# Mutating a minibinder against a Neptuniibacter c-type cytochrome

The target was a c-type cytochrome from an unclassified Neptuniibacter.

Target sequence: MKLKMKLPLLVLPLLLGEAVYADSQATYQQKCMACHDNGVAGAPKMTDRGAWTARLAERGIEGLYTSALKGRKAMPPKGACFDCSDEQIKRVVDFMVKGN

Starting minibinder: SKERIRRYKRELRELQKIVKELEKIVKLLEDNLNIRAQLALIIEVQNGVEKLIEKEEKKGIDLSEMIDKALDWLVKTIPDFIKEVEEAVRRLQ

Backbone model:
Amino acid sequence: MKLKMKLPLLVLPLLLGEAVYADSQATYQQKCMACHDNGVAGAPKMTDRGAWTARLAERGIEGLYTSALKGRKAMPPKGACFDCSDEQIKRVVDFMVKGN
Amino acid sequence: SKERIRRYKRELRELQKIVKELEKIVKLLEDNLNIRAQLALIIEVQNGVEKLIEKEEKKGIDLSEMIDKALDWLVKTIPDFIKEVEEAVRRLQ
């Protein structure tokens, strides 16, 4: 019976990683999908992997973070999520660049 | 700080008047999902700026960096959106 009490401790790091990924997916769906699924106003589509690869090659990941945080063209600062932290926005950018 | 808050409110109010007129025109463009989505985004940003101004006013927290960026985005975006709406209206005729 005592052996069962050790299992939750080993599983906790995996659950934290899954929670961070799910948070990014939920944030994308709630705040970003309206424009980035359908290419509204020239937004690079999530399904257009070439567009993301080209932007990453041109500006690097830091350039993409800056664009998301400060706004760029038709994309408002933080995608209009003004109560999102900078870290949340960066994680969503990572999520979008990865293509998950 | 009170002067900055009054300036923010005045600028936001002027932008809101323009967008209310645009809403009337965009309703004539029911099938243009791209224009309607852009309008919805502009309105969402305006509502967010209003909340930021209220938060700074009520709590005394300095939110000027984010308010300035959001207002700057609106000031630059709305004229471009107006041109896009005008072009869409011309295509109906």
């Amino acid at each position: 019976m005592k052996l069962k009490m050790k299992l939750p401790l080993l599983v906790l790091p995996l659950l934290l990683g899954e929670a961070v990924y799910a948070d990014s997916q939920a944030t994308y769906q709630q705040k970003c999908m309206a424009c980035h699924d359908n290419g509204v106003a020239g937004a690079p589509k999530m399904t257009d992997r070439g567009a993301w690869t080209a932007r990453l090659a041109e500006r690097g990941i830091e350039g993409l973070y800056t664009s998301a945080l400060k706004g760029r063209k038709a994309m408002p600062p933080k995608g209009a999520c003004f109560d999102c932290s900078d870290e949340q926005i960066k994680r969503v950018v990572d999520f979008m660049v990865k293509g998950n | 700080s009170k002067e900055r808050i009054r300036r923010y409110k005045r600028e936001l109010r002027e932008l809101q008047k323009i967008v209310k007129e645009l809403e009337k025109i965009v309703k004539l463009l029911e099938d243009n999902l791209n224009i309607r989505a852009q309008l919805a985004l502009i309105i969402e940003v305006q509502n967010g700026v209003e909340k930021l101004i209220e938060k700074e006013e009520k709590k005394g927290i300095d939110l000027s960096e984010m308010i300035d960026k959001a207002l700057d985005w609106l000031v630059k975006t709305i004229p471009d959106f107006i041109k896009e709406v005008e072009e869409a209206v011309r295509r109906l005729q």

All structures and binding effects described here were predicted by computer, and none was measured in a laboratory.

## 1. Thr77Phe

The starting binder served as the first template, meaning the best design so far, to which mutations were applied. Its Thr77, on helix 3, only grazed target Lys73. With phenylalanine there, the modelled interface improved, and Thr77Phe was carried forward.

The new ring rested against target Ala74. Threonine is short and partly polar, so the gain probably came from a larger, hydrophobic side chain covering surface that had been out of reach.

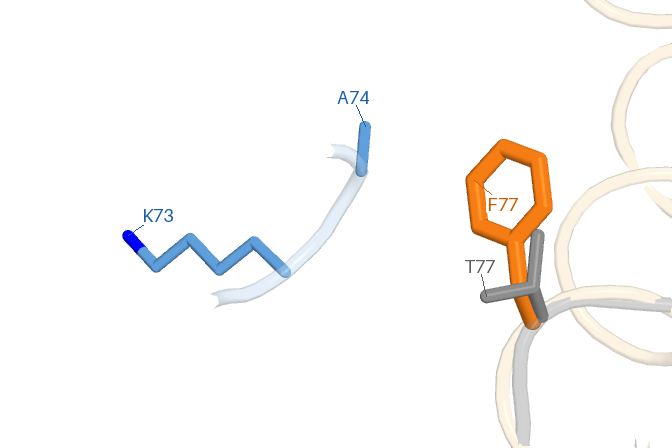
Thr77Phe beside target Lys73 and Ala74, with the old side chain in gray, the new one in orange and target residues in blue. Throughout, dashed lines are the polar contacts of just the one model drawn; the text follows the consensus of the predictions, so the two can differ.

## 2. Gln38His + Leu41Phe

Both mutations fell on binder helix 2, where Gln38 lay against target Ala41 and Leu41 against target Pro76. The modelled interface deteriorated sharply, and the template was kept.

The binder could no longer be placed reliably on the target, so there were no new contacts to interpret. Rigid rings on neighbouring helical turns may have been too bulky, but neither mutation could be blamed individually.

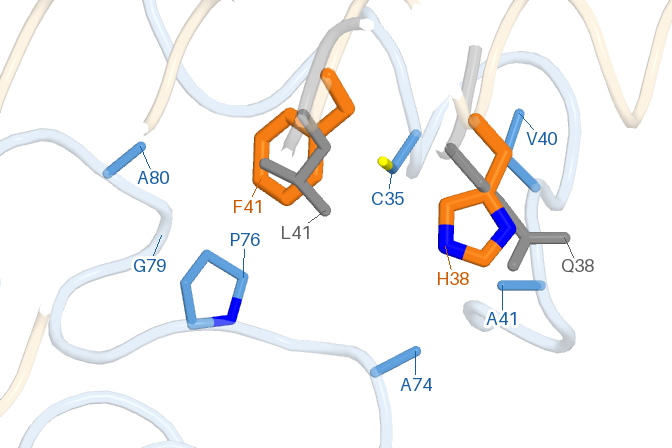
Gln38His + Leu41Phe with target Cys35, Val40, Ala41, Ala74, Pro76, Gly79 and Ala80.

## 3. Gln38Tyr

This design changed only binder Gln38, the neighbour of target Ala41. Tyrosine made the modelled interface deteriorate and was dropped.

Tyr38 still touched target Ala41 and also reached target Ala74, so the contacts alone did not explain the result. One possibility is that flexible glutamine fitted beside these loops more comfortably than a stiff ring did.

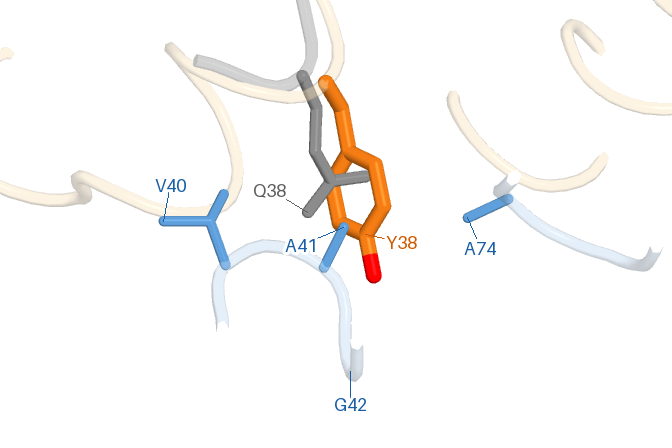
Gln38Tyr near target Val40, Ala41, Gly42 and Ala74.

## 4. Val45Gln + Met66Tyr

Binder Val45, on helix 2, touched target Pro76 and Phe82, while binder Met66, on helix 3, touched target Lys78 and the same Phe82. Replacing both caused a large deterioration in the modelled interface, and neither mutation was retained.

No dependable bound arrangement emerged. Glutamine would have put a polar amide between nonpolar rings, and tyrosine would have been less adaptable than methionine. Either could have disturbed the fit around target Phe82.

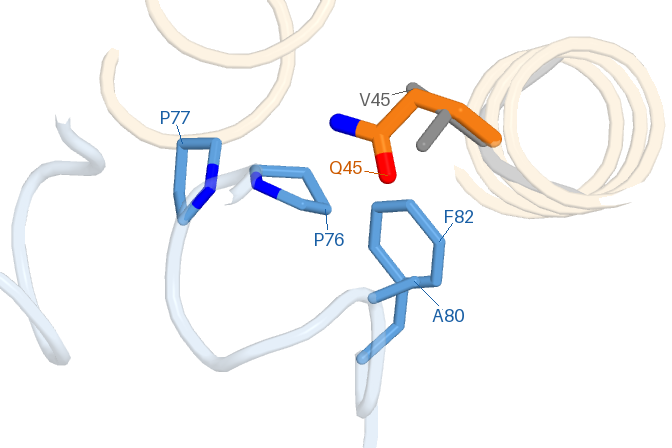
Val45Gln with target Pro76, Pro77, Ala80 and Phe82.

## 5. Val45Arg

Here binder Val45 alone, seated against target Pro76 and Phe82, became arginine. The modelled interface deteriorated severely, so valine stayed.

Again the prediction failed to settle on a convincing complex. The site probably needed a compact, nonpolar side chain: arginine is much longer, and taking its charge out of water is costly without a partner to compensate.

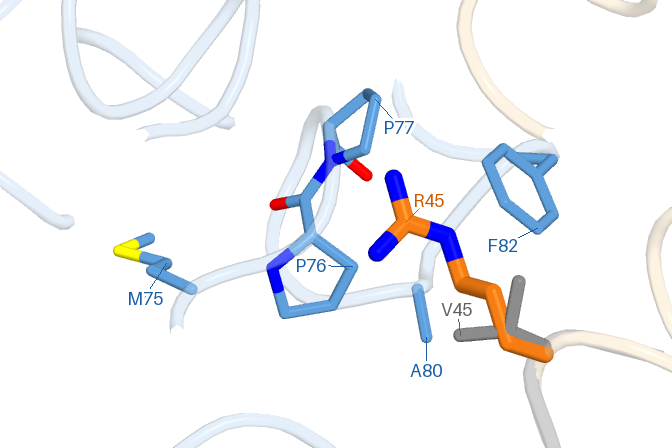
Val45Arg laid onto the template's pose, with target Met75, Pro76, Pro77, Ala80 and Phe82.

## 6. Trp73Phe

Trp73, on binder helix 3, hydrogen-bonded to the backbone of target Lys73 and Met75 and lay along target Ala74, Met75, Pro76 and Pro77. When it became phenylalanine, the modelled interface deteriorated greatly, and the mutation was discarded.

Phe73 covered the same residues but made no hydrogen bonds. An aromatic ring was apparently not enough. Tryptophan offers both a broader face and a ring NH that can donate to backbone oxygen, and phenylalanine gave up both.

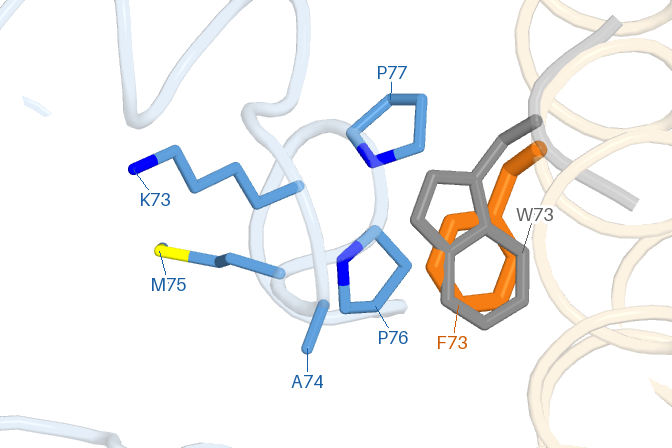
Trp73Phe against the target stretch from Lys73 to Pro77.

## 7. Asn34Asp

On binder helix 2, Asn34 made only glancing contact with target Gly39, Val40 and Ala41. Swapping it for aspartate improved the modelled interface, and this design became the template.

Asp34 formed a hydrogen bond to the backbone of target Ala41. Aspartate is about the size of asparagine, but its carboxylate is a stronger acceptor for a backbone NH, which likely turned a loose approach into a defined contact.

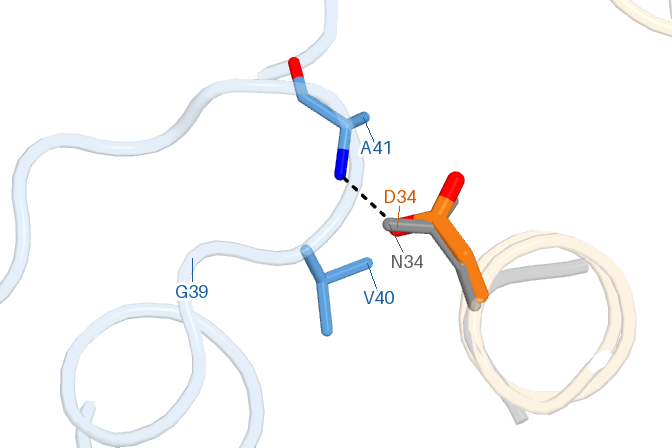
Asn34Asp next to target Gly39, Val40 and Ala41.

## 8. Glu44Arg + Lys69Leu

Glu44, on binder helix 2, leaned on target Ala80, and Lys69, on binder helix 3, just brushed target Lys70 and Pro77. With both mutated, the modelled interface improved. The pair joined Thr77Phe and Asn34Asp in the template.

Arg44 kept the Ala80 contact and hydrogen-bonded to the backbone of target Lys31 and Gly79, while Leu69 settled against target Lys70 and Pro77. Arginine's reach and donor groups plausibly suited the backbone oxygens. Leucine may have added nonpolar contact while removing a positive charge near the target lysine. Neither mutation was tested alone, so the credit could not be divided.

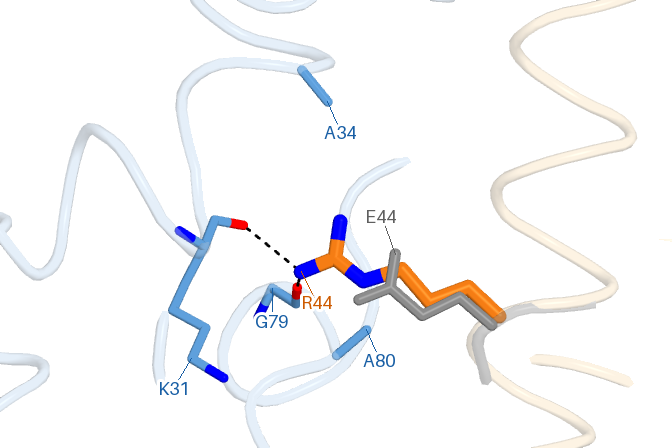
Glu44Arg with target Lys31, Ala34, Gly79 and Ala80.

## 9. Ala70Tyr

The small Ala70, on binder helix 3, sat against target Phe82. The modelled interface deteriorated with tyrosine in its place, leaving the template unchanged.

Tyr70 touched target Pro77 and Phe82 and hydrogen-bonded to the Pro77 backbone. Elsewhere, however, binder Arg44 lost its bond to target Lys31, binder Val45 left target Phe82, and binder Met66 left target Lys78. The large ring seems to have made its own contacts by displacing those of other residues.

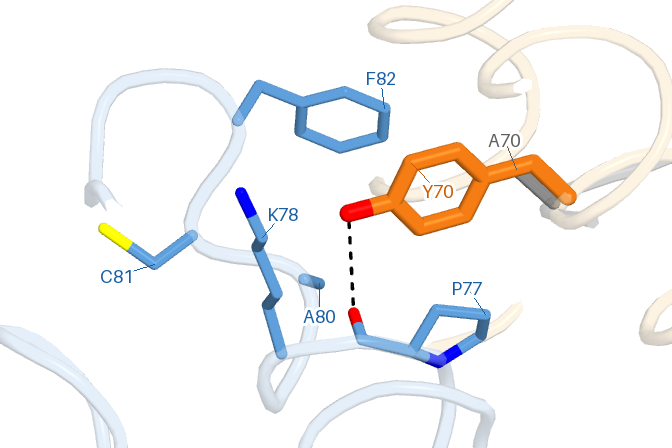
Ala70Tyr among target Pro77, Lys78, Ala80, Cys81 and Phe82.

## 10. Gln38Arg + Ala70Val

This design altered binder Gln38, which touched target Ala41, and binder Ala70, which touched target Phe82. The result was a deterioration of the modelled interface, and both mutations were set aside.

Arg38 stayed on target Ala41, and Val70 reached target Pro77 as well as Phe82. Meanwhile, binder Val45 lost target Phe82 and binder Leu69 lost target Pro77. As in design 9, extra bulk at position 70 may have crowded its neighbours, although Arg38 could also have contributed.

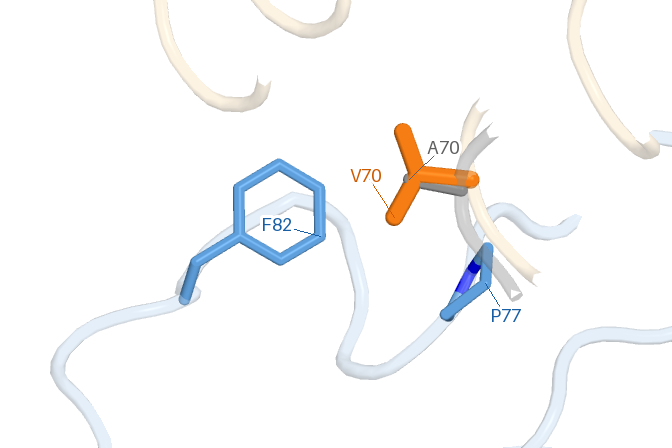
Ala70Val beside target Pro77 and Phe82.

## 11. Trp73Tyr

Tyrosine replaced binder Trp73, which spanned target Ala74 through Pro77 and bonded to the backbone of target Lys73 and Met75. The modelled interface deteriorated, and tryptophan remained.

Tyr73 lay on the same stretch but hydrogen-bonded to the backbone of target Ala74 instead. Having a donor may explain why the loss was milder than with phenylalanine, though tyrosine apparently could not match tryptophan's shape or bonding geometry.

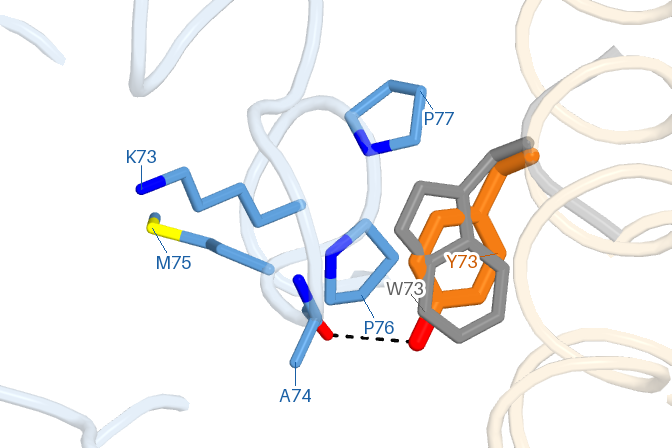
Trp73Tyr with target Lys73, Ala74, Met75, Pro76 and Pro77.

## 12. Leu52Gln

Leu52, farther along binder helix 2, was another neighbour of target Phe82. Changing it to glutamine caused the modelled interface to deteriorate, so leucine was kept.

Gln52 still reached Phe82. The difference was probably chemical, since an amide is a poorer partner for a phenyl ring than a hydrocarbon side chain of similar size.

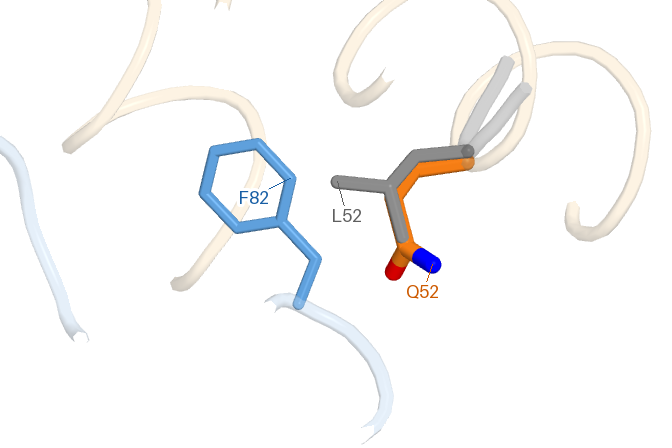
Leu52Gln next to target Phe82.

## 13. Leu41Ile

In the current template, binder Leu41 rested on target Cys35 and Pro76. With its isomer isoleucine, the modelled interface deteriorated, and the template stood.

Ile41 touched the same residues, and binder Phe77 even gained contact with target Lys73, so the contacts offered no clear explanation. Isoleucine branches closer to the backbone and may have filled the space less well.

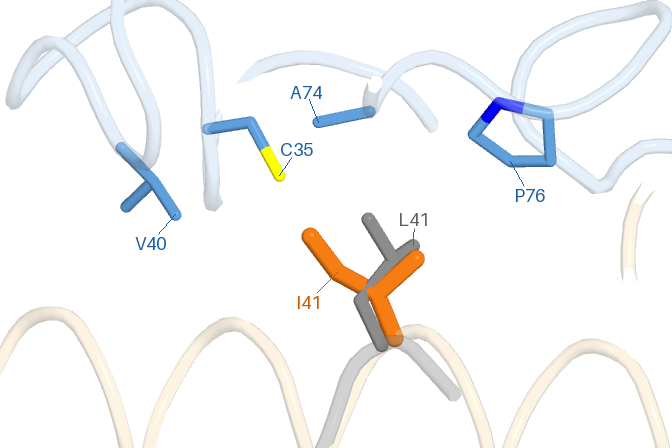
Leu41Ile with target Cys35, Val40, Ala74 and Pro76.

## 14. Gln16Arg

Gln16, on binder helix 1, had no consistent contact with the target. The modelled interface was essentially unchanged by arginine, which was not adopted.

Arg16 found no lasting partner either, presumably because this position lay away from the binding face.

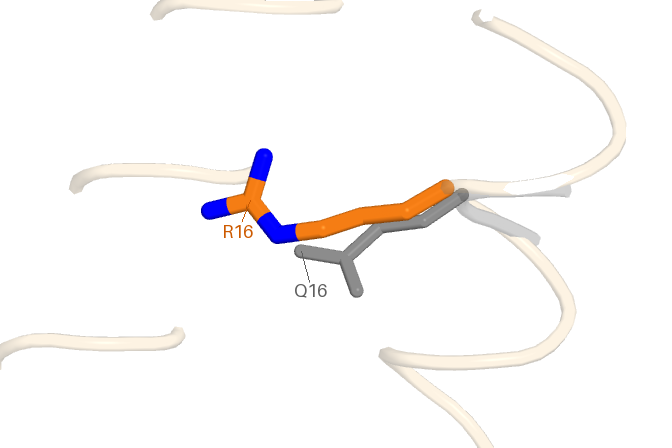
Gln16Arg, with no target residue close enough to be drawn.

## 15. Leu41Asn

Binder Leu41, in contact with target Cys35 and Pro76, was next changed to asparagine. The modelled interface deteriorated, and leucine held its place.

Asn41 only skimmed target Ala74 and Pro76. Binder Phe77 picked up target Lys73, but binder Arg44 lost both its bond to target Lys31 and its contact with target Ala80. The polar side chain likely left a hydrophobic patch poorly covered and unsettled the next helical turn.

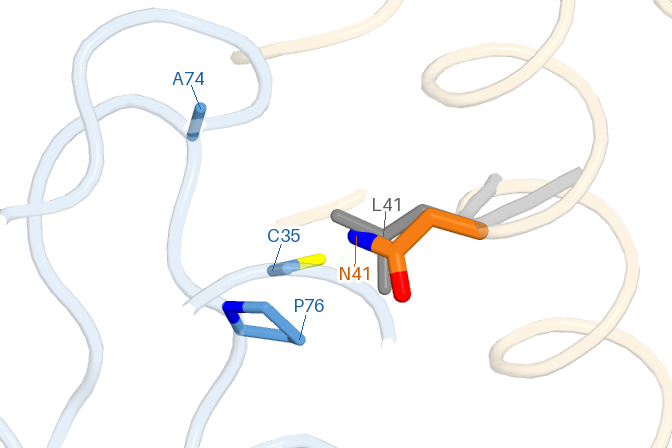
Leu41Asn near target Cys35, Ala74 and Pro76.

## 16. Ala37Phe

Ala37, on binder helix 2, lay against target Val40. On substituting phenylalanine, the modelled interface deteriorated, so alanine was retained.

Phe37 touched Val40 and gained no new partner. The contacts did not reveal the cause, but there may have been no pocket to receive so large a ring.

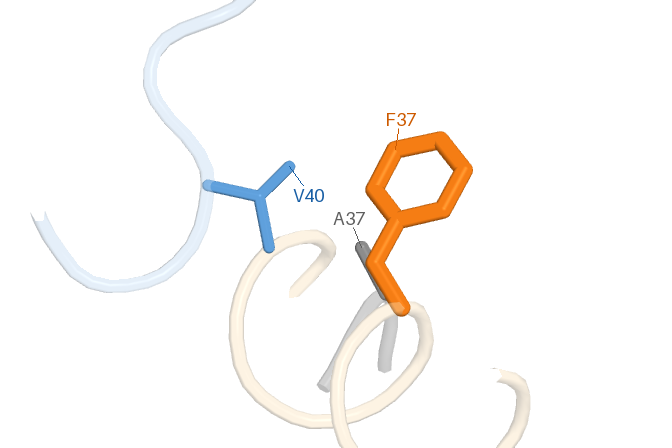
Ala37Phe beside target Val40.

## 17. Gln38Trp + Leu69Tyr

Aromatic residues replaced binder Gln38, which touched target Ala41, and binder Leu69, which touched target Lys70 and Pro77. The modelled interface deteriorated steeply, and neither mutation was kept.

Both rings retained the old partners, but binder Asp34 lost its hydrogen bond to target Ala41. Trp38, one turn from Asp34, may have pushed that bond apart, although a cost from Tyr69 could not be excluded.

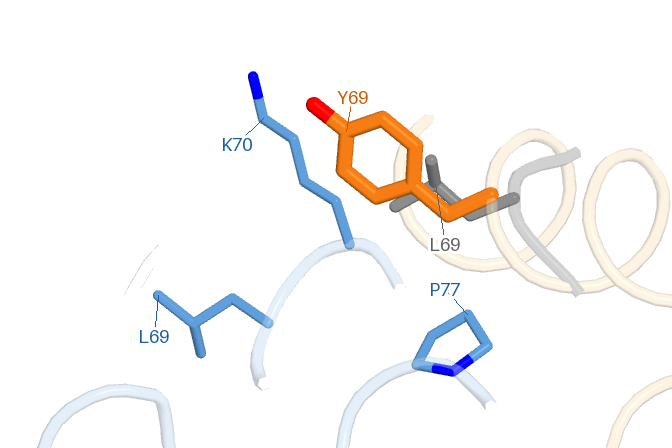
Binder mutation Leu69Tyr with the target's own Leu69, Lys70 and Pro77.

## The final design and what the predictions favored

The best design overall was design 8, carrying Asn34Asp + Glu44Arg + Lys69Leu + Thr77Phe. Its modelled interface was greatly improved over the start and was predicted with confidence.

Final sequence: SKERIRRYKRELRELQKIVKELEKIVKLLEDNLDIRAQLALIIRVQNGVEKLIEKEEKKGIDLSEMIDLALDWLVKFIPDFIKEVEEAVRRLQ

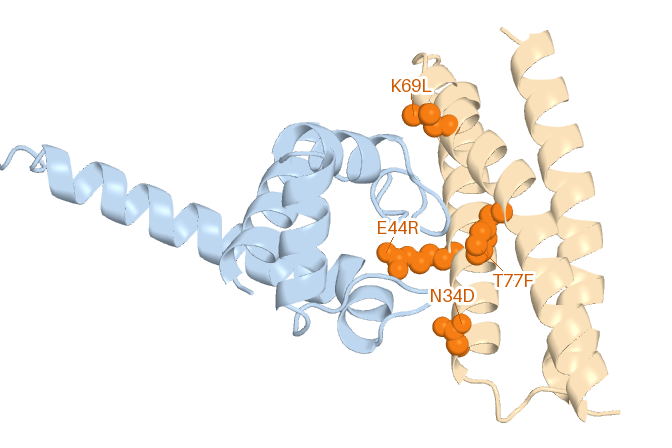
The whole final complex, with the target in pale blue, the binder in pale orange and side chains that differ from the start as orange spheres.

The predictions favored a closely fitted nonpolar face on binder helices 2 and 3, set against the target loop from Ala74 to Phe82. Binder Leu41 and Val45 covered target Pro76, while binder Val45, Leu52, Met66 and Ala70 surrounded target Phe82. At binder position 73, tryptophan combined broad contact with backbone hydrogen bonding and outperformed both smaller aromatics. Position 77 favored phenylalanine over threonine.

Around that core, the favored polar residues mainly engaged the target's backbone: binder Asp34 at target Ala41, and binder Arg44 at target Lys31 and Gly79. The evidence for Arg44 came only in combination with binder Leu69. Binder Glu65 also formed a salt bridge with target Lys70 in the final model, though its contribution was never tested.

The predictions argued against polar or charged replacements at binder positions 41, 45 and 52, and even against isoleucine at 41. Every design that enlarged binder Ala37, Gln38 or Ala70 also fared worse. They favored keeping those side chains as they were, and adding contacts where a residue had fallen just short of the target, provided its neighbours kept theirs.